Mutating a minibinder against an HTH arsR-type domain-containing protein

The target is an HTH arsR-type domain-containing protein from Hyphomicrobiales.

Target sequence: MTAHPPLPHPDTERISLSTVLATLGDETRLAIIGELSRCGGLGMTCGQFTDLASKTSITYHVSKLREAGVVNVTPEGTRRRVTLRRDDLDHRFPGFLDSIIASTADLHIDGFEDEPNEPAELSRRNP

Starting binder sequence: SKLSFEEQMEMILEEAPEISFSEFIELVLEIIEDVTNEEEEKEFVKAFPKVLKKFMEIKKKNN

Here is the predicted structure of the unmutated complex.
């Protein structure tokens, strides 16, 4: 009895700084946001992120981004379209999201996380 | 005397450049727990991207 989804999105005024930061503190979620920032206002469907992680993992991460107010998830036929809430975040925290995206773009390409199947390469091998 | 957020993080990153991304975010979250008003929030929003960029540059260099 759990498949009755109102896809909850926090009102812009309820988006909290600490929740956004905690949500963006994940390398997969940063990669998703990077992809979304490059695709413009049309966004992407979850199937388009499969180079980053499995579809199940993408669904989980997208739900966390939605709950934090970073993305909108809207139905599109049998698919769900994910768009970046850039204007809402910019209203709440002017310039914040764009600065984070810019600060992480080069590092994401050069070796931030490019080994999706390596066991525990993400932060778990932290010295 | 109290250091600004930027000063605190710069000292931490210079002394412990090997911290993980998740440890970095946890430290930032601990520091901002005392941010309770819009003025402090705006100051943090302006400062955080500079600190994040420095952290990412250190990680790239050590990677």
């Amino acid at each position: 009895m759990t498949a009755h989804p109102p896809l909850p999105h926090p009102d812009t005024e309820r988006i909290s700084l600490s929740t956004v930061l905690a949500t963006l503190g994940d390398e997969t979620r940063l990669a998703i946001i990077g992809e979304l920032s490059r695709c413009g206002g049309l966004g992407m469907t979850c199937g388009q992120f499969t180079d980053l992680a499995s579809k199940t993992s993408i669904t989980y991460h997208v739900s966390k981004l939605r709950e934090a107010g970073v993305v909108n998830v809207t139905p599109e036929g049998t698919r769900r379209r994910v768009t970046l809430r850039r204007d809402d975040l910019d209203h709440r925290f002017p310039g914040f999201l764009d600065s984070i995206i810019a600060s992480t773009a080069d590092l994401h390409i050069d070796g931030f996380e490019d080994e999706p199947n390596e066991p525990a390469e993400l932060s778990r091998r932290n010295p | 005397s109290k250091l600004s957020f930027e000063e605190q993080m710069e000292m931490i990153l210079e002394e412990a450049p090997e911290i993980s991304f998740s440890e970095f975010i946890e430290l930032v979250l601990e520091i901002i727990e005392d941010v309770t008003n819009e003025e402090e929030e705006k100051e943090f929003v302006k400062a955080f991207p500079k600190v994040l960029k420095k952290f990412m540059e250190i990680k790239k260099k050590n990677n």

Every structure and change in binding here is a computed prediction, not a measurement.

1. We begin with the binder mutations p.Ile32Met/p.Glu41Lys/p.Val45Phe/p.Lys60Gly. Ile32, in helix 2, rests on target Leu17 and Ser18. In helix 3, Glu41 forms a salt bridge with target Arg92, Val45 meets target Phe93 and Phe96, and Lys60 grazes target Leu107. The set leaves us with a far weaker predicted binder, which cannot be placed reliably on the target. Lysine may repel target Arg92, and phenylalanine may crowd its aromatic neighbours, but we cannot separate these effects.

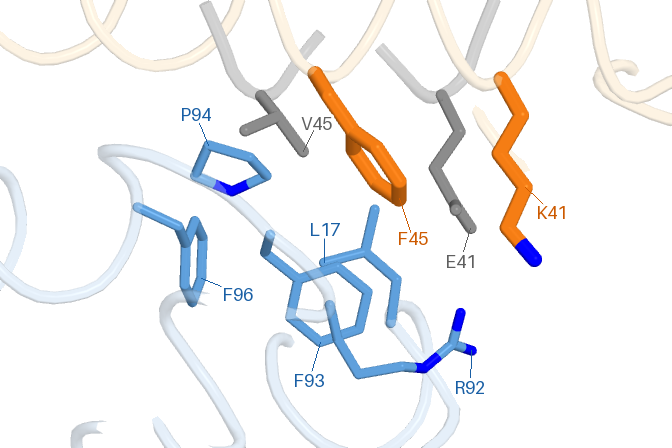
Binder mutations p.Val45Phe/p.Glu41Lys near target Arg92, Phe93 and Phe96, with old side chains gray, new ones orange and target residues blue. These views use one predicted model apiece and draw its polar contacts as dashes; the discussion ignores those that don't recur across predictions.

2. Next is p.Asn63Gln, at the binder's C-terminus, where asparagine has no lasting contact with the target. Predicted binding comes out about equal to that of the current lead, still our starting design. Glutamine finds no partner either, as we might expect of a conservative change outside the interface.

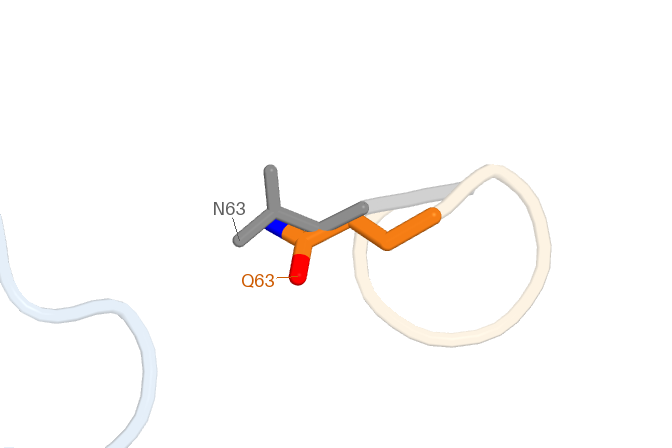
Binder mutation p.Asn63Gln, with the old binder overlaid on the new pose and no target residue close enough to draw.

3. Now take p.Glu23Thr/p.Glu41Met/p.Phe44Leu/p.Phe48Leu. Binder Glu23 has no steady partner, while Glu41 pairs with target Arg92. In helix 3, Phe44 covers target Leu17, Leu21 and Phe96, and Phe48 meets target Leu21, Phe96 and Ile100. Carrying these mutations, the modelled complex appears less stable than the current lead's, and its arrangement is uncertain. Losing the salt bridge and shrinking the aromatic side chains could both contribute.

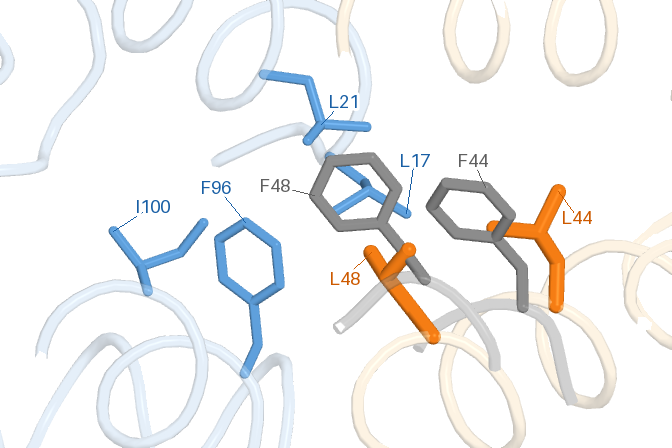
Binder mutations p.Phe48Leu/p.Phe44Leu beside target Leu17, Leu21, Phe96 and Ile100.

4. Here p.Phe48Leu comes alone, replacing the ring that sits among target Leu21, Phe96 and Ile100. It leaves the binder weaker in the prediction, again without a dependable pose. Leucine is still hydrophobic, so this patch probably needs the size or flat shape of phenylalanine as well.

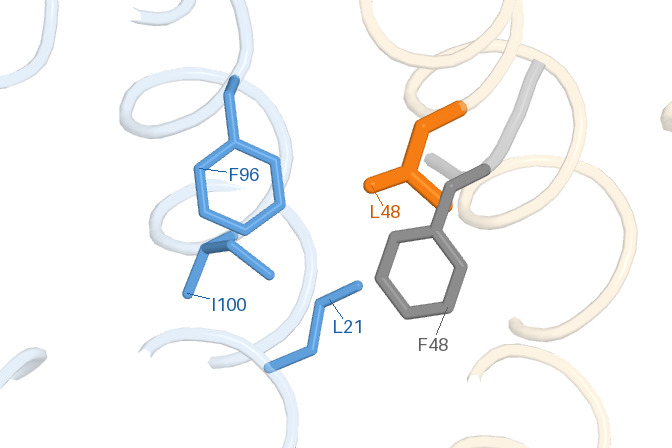
Binder mutation p.Phe48Leu among target Leu21, Phe96 and Ile100.

5. Consider p.Ser20Asn/p.Ile25Leu/p.Lys53Ser/p.Met56Arg. The binder's loop residue Ser20 has no regular contact, Ile25 lies against target Gly25, Lys53 brushes target Ser103, and Met56 reaches target Thr104 and Leu107. With this set, computed binding comes out weaker than for the current lead. The binder shifts: Leu25 meets target Leu24 and Arg56 forms a salt bridge with target Asp106, while Phe21 leaves target Gly25 and Leu52 leaves target Thr104. The new charge pair apparently fails to offset the disturbed packing.

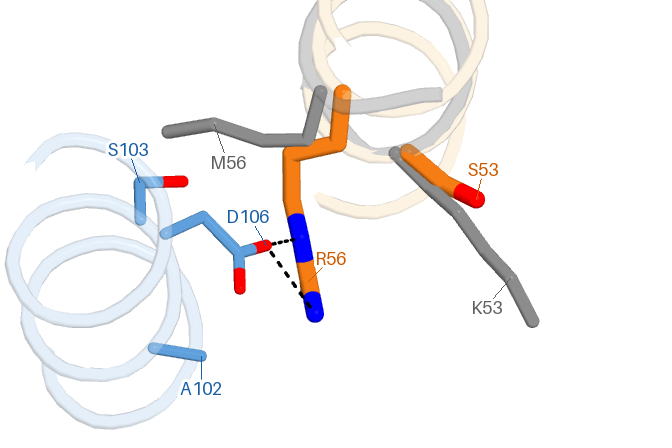
Binder mutations p.Met56Arg/p.Lys53Ser near target Ala102, Ser103 and Asp106, with the old binder overlaid on the new pose.

6. This trial combines p.Ile19Leu/p.Leu29Arg/p.Phe48Leu/p.Glu57Met. Binder Leu29, in helix 2, nestles against target Ser18, Leu21 and Ala22, and Phe48 occupies its hydrophobic patch. Ile19 has no steady partner, and Glu57 skims target Leu107. The predicted complex appears less stable than the current lead's, with no clear docking arrangement. Burying arginine could be costly, but p.Phe48Leu is unfavorable alone and may be explanation enough.

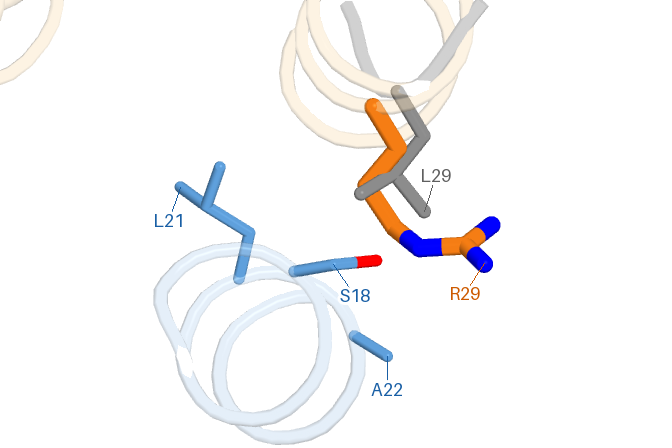
Binder mutation p.Leu29Arg beside target Ser18, Leu21 and Ala22.

7. We turn to p.Pro49Ala, within binder helix 3. Proline rests on target Ser99, with a backbone hydrogen bond to target Ser103. The mutation leaves us with a stronger predicted binder, which becomes the current lead. Alanine only grazes target Ser99. Elsewhere, binder Val45 gains target Leu17, while Phe44 loses target Phe96 and Leu52 loses target Thr104. These contacts hardly explain the gain; more likely, the helix benefits from regaining the backbone NH that proline lacks.

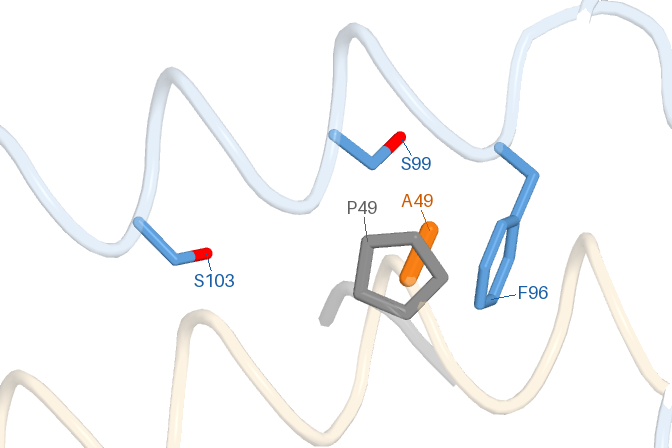
Binder mutation p.Pro49Ala near target Phe96, Ser99 and Ser103.

8. On that background comes p.Phe21Asn, in helix 2, where the ring lies over target Leu24, Gly25 and Leu30. Predicted binding comes out weaker than for the current lead. Asparagine touches target Glu27 instead, and binder Ile25 and Phe48 pick up target Leu24. A small polar side chain probably covers this largely nonpolar surface poorly.

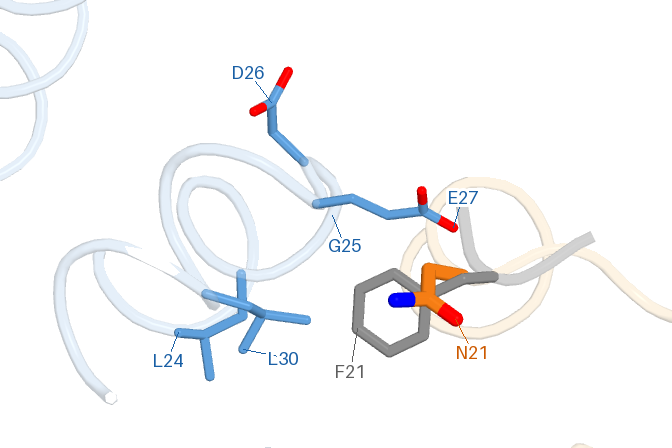
Binder mutation p.Phe21Asn beside target Leu24, Gly25, Glu27 and Leu30.

9. With p.Phe48Tyr, we add a hydroxyl to the ring facing target Leu21, Phe96 and Ile100. Carrying it, the modelled complex appears less stable than the current lead's. Tyrosine keeps the same neighbours, so the contacts offer no explanation. Plausibly, its hydroxyl gives up water without finding a hydrogen-bond partner.

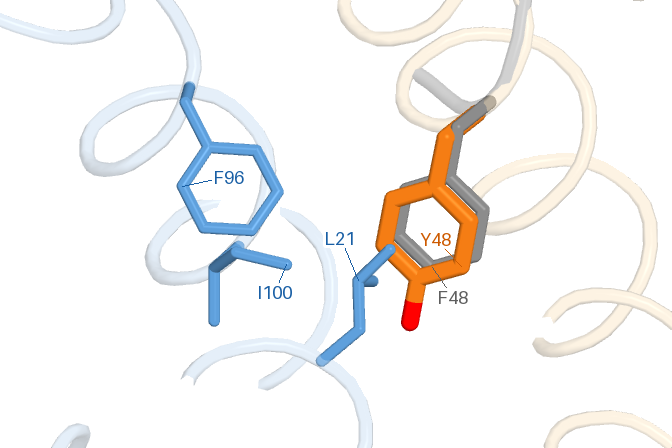
Binder mutation p.Phe48Tyr among target Leu21, Phe96 and Ile100.

10. Further along helix 3, p.Met56Ile replaces a methionine that now leans on target Ser103. It leaves an about equally good binder by prediction and is not kept. Isoleucine reaches target Ser103, Asp106 and Leu107, so extra contact at this edge seems to be worth little.

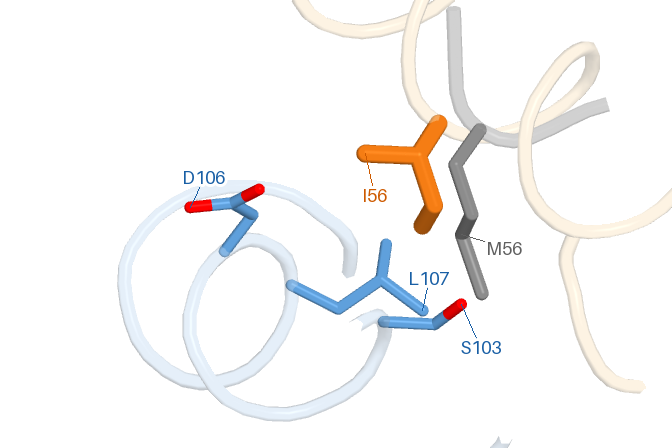
Binder mutation p.Met56Ile near target Ser103, Asp106 and Leu107.

11. Now we have p.Phe21Val/p.Ser22His/p.Leu52Ile/p.Lys53Tyr. Binder Phe21 covers target Leu24, Gly25 and Leu30, and Leu52 meets target Ile100 and Ser103. Binder Ser22 and Lys53 lightly touch target Gly25 and Ser103, respectively. Computed binding comes out about equal, and the current lead stays. Val21 contacts target Gly25, Glu27 and Leu30, and His22 hydrogen-bonds to the backbone of target Gly25. However, Ile52 misses target Ile100, and binder Ile32 and Val45 lose target Leu17. Gains and losses may cancel.

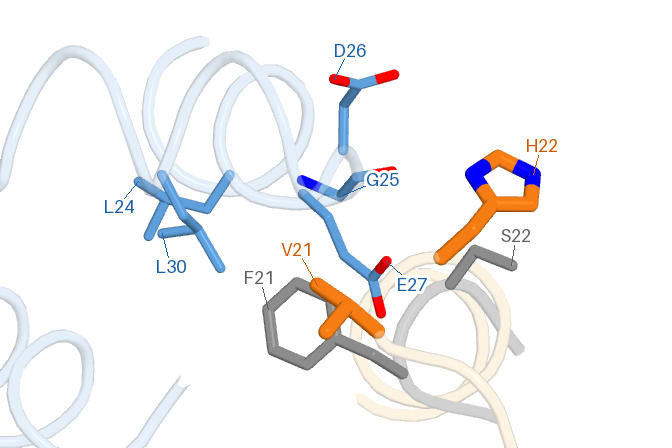
Binder mutations p.Phe21Val/p.Ser22His beside target Leu24, Gly25, Glu27 and Leu30.

12. Next, p.Phe44Met changes the ring spanning target Leu17 and Leu21. This leaves a weaker predicted binder. Methionine retains only target Leu17, although binder Val45 gains target Phe93. A slim, flexible chain seems less able than a ring to bridge the target's leucines.

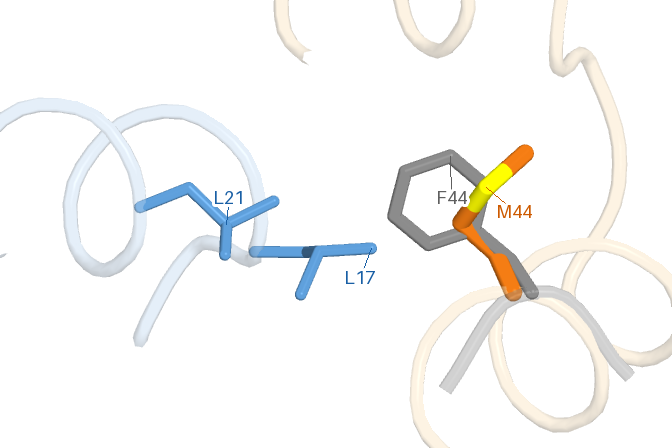
Binder mutation p.Phe44Met beside target Leu17 and Leu21.

13. At the same position, p.Phe44Arg replaces the ring on target Leu17 and Leu21 with a charged group. Modelled binding comes out far weaker than for the current lead, and no trustworthy pose emerges. Leucines offer nothing to compensate a buried charge, which may be why arginine fares worse than methionine.

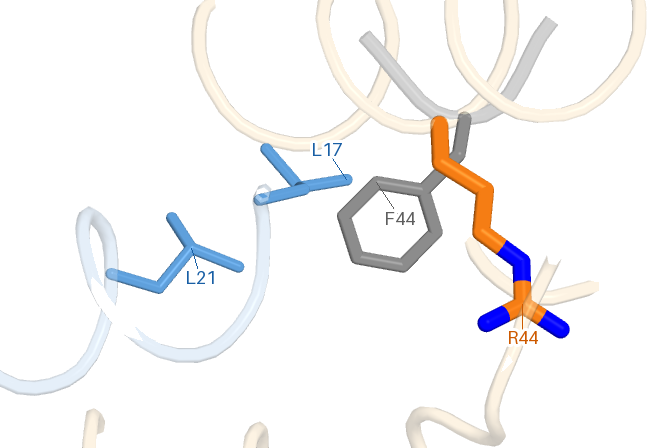
Binder mutation p.Phe44Arg beside target Leu17 and Leu21.

14. Back in helix 2, p.Leu29Tyr alters the residue seated against target Ser18, Leu21 and Ala22. Carrying it, the predicted complex appears less stable than the current lead's. Tyrosine keeps those partners, while binder Ile25 gains target Leu24 and Val28 gains target Leu21. Lost contact is not the explanation; perhaps the ring fits awkwardly so close to the target helix.

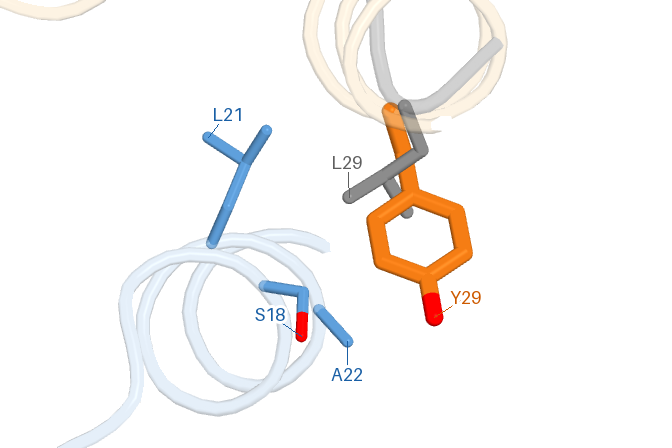
Binder mutation p.Leu29Tyr against target Ser18, Leu21 and Ala22.

15. With p.Phe21Trp, we enlarge the ring lying over target Leu24, Gly25 and Leu30. This leaves a far stronger predicted binder, and the current lead now carries Trp21 with Ala49. Tryptophan covers target Gly25, Glu27 and Leu30 and hydrogen-bonds to the backbone of target Leu24. Its indole probably suits the site twice over: the broad face can lie close against glycine, and the NH supplies a donor that phenylalanine lacks.

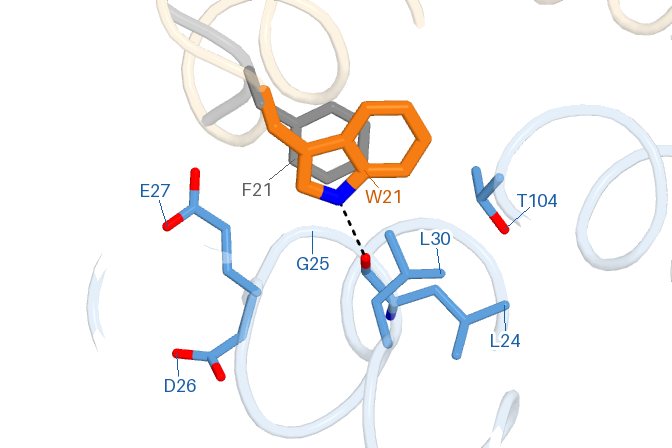
Binder mutation p.Phe21Trp beside target Leu24, Gly25, Glu27 and Leu30.

16. We meet p.Met56Ile again, with methionine now touching target Ser103 and Leu107. Predicted binding comes out about equal to that of the current lead, which stays unchanged. Isoleucine keeps target Ser103 and trades Leu107 for Thr104, again suggesting that either side chain serves here.

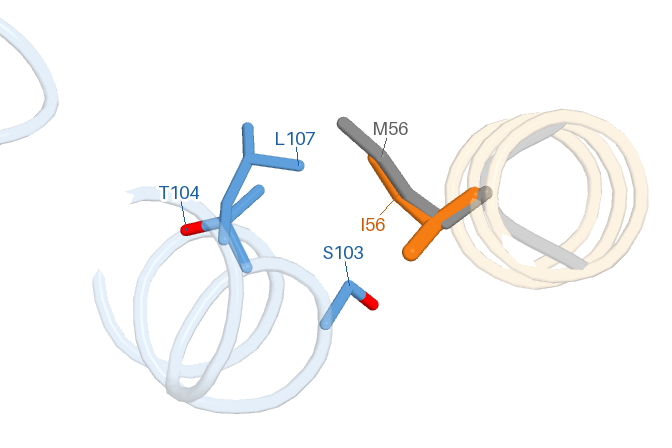
Binder mutation p.Met56Ile near target Ser103, Thr104 and Leu107.

17. Then p.Leu29Phe replaces the leucine on target Ser18, Leu21 and Ala22. The modelled complex appears less stable than the current lead's, although the partners are unchanged. Since phenylalanine and tyrosine both fall short, ring bulk or shape is a likelier cause than tyrosine's hydroxyl.

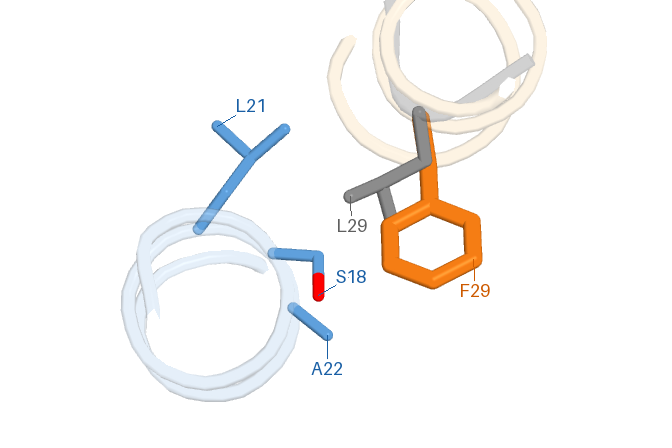
Binder mutation p.Leu29Phe against target Ser18, Leu21 and Ala22.

18. Along helix 3 we have p.Lys46Gln/p.Ala49Ile/p.Leu52Asn/p.Met56Ile. Binder Lys46 has no lasting contact, Ala49 grazes target Ser99, Leu52 meets target Ile100 and Ser103, and Met56 touches target Ser103 and Leu107. Carrying the set, the predicted complex appears more stable, and this design becomes the current lead. Ile49 rests on target Gly95 and Phe96. Asn52 hydrogen-bonds to target Ser99 and Ser103, including the Ser99 backbone. Ile56 meets target Ala102 and Ser103, Gln46 brushes target Pro94, and Trp21 gains target Ile100 and Ser103. Matching an amide to serines and adding nonpolar packing may both help, but no single mutation can take the credit.

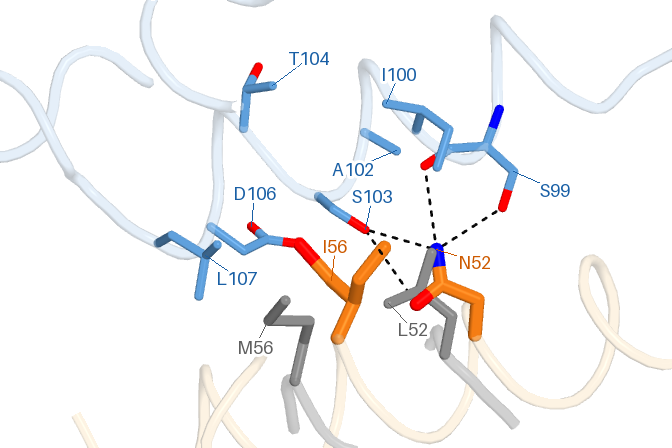
Binder mutations p.Met56Ile/p.Leu52Asn near target Ser99, Ile100, Ala102 and Ser103.

19. Now consider p.Thr36Lys/p.Gln46Glu/p.Ile49Pro/p.Lys53Glu. Binder Thr36 and Lys53 have no steady partners, Gln46 skims target Pro94, and Ile49 sits on target Gly95 and Phe96. The set leaves a far weaker predicted binder and is dropped. Pro49 touches target Ser99 instead, and the other new residues make no lasting contact. Proline may disturb both helix and packing, consistent with trial 7, though the charge changes could also matter.

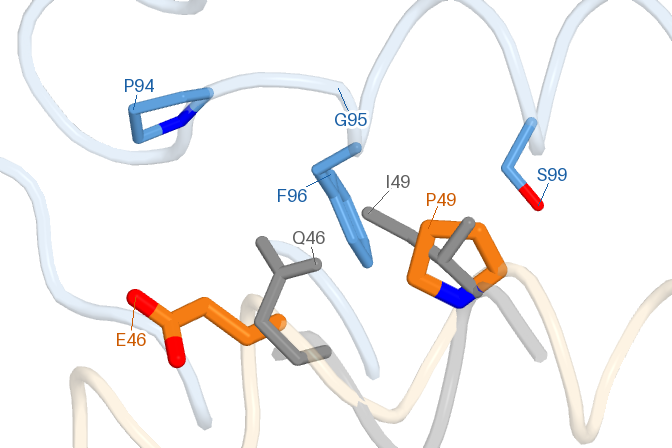
Binder mutations p.Ile49Pro/p.Gln46Glu near target Pro94, Gly95, Phe96 and Ser99.

The best design overall comes from trial 18 and carries p.Phe21Trp/p.Lys46Gln/p.Pro49Ile/p.Leu52Asn/p.Met56Ile relative to the start. Its interface is modelled with confidence, and its predicted binding is far stronger than the starting binder's.

Final binder sequence: SKLSFEEQMEMILEEAPEISWSEFIELVLEIIEDVTNEEEEKEFVQAFIKVNKKFIEIKKKNN

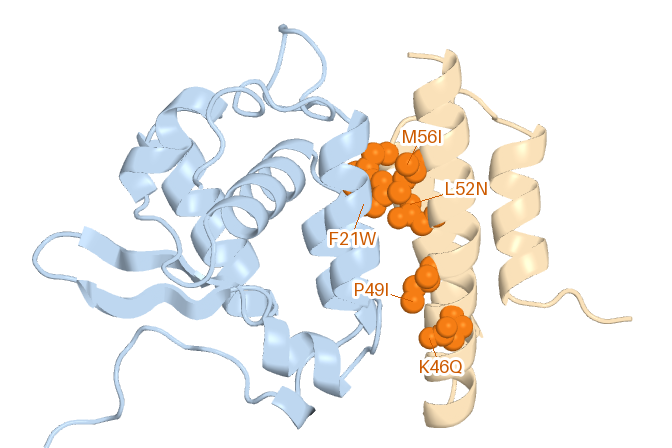
The whole final complex, with the target pale blue, the binder pale orange and side chains that differ from the start as orange spheres.

So what does this target want? In binder helix 2, the predictions favor tryptophan at 21, covering target Gly25 and bonding to the Leu24 backbone, and leucine at 29. Binder Ile25 and Ile32 extend that face, though neither is tested alone. In helix 3, the predictions favor phenylalanines at 44 and 48, against target Leu17, Leu21, Phe96 and Ile100.

With support only from combined mutations, they also favor binder Glu41 opposite target Arg92, a compact Val45, an aliphatic Ile49, and Asn52 facing the target's serines. Binder position 56 accepts methionine or isoleucine. What they disfavor in the binder is asparagine at 21, aromatic rings at 29, methionine or especially arginine at 44, a smaller or hydroxylated side chain at 48, and proline at 49.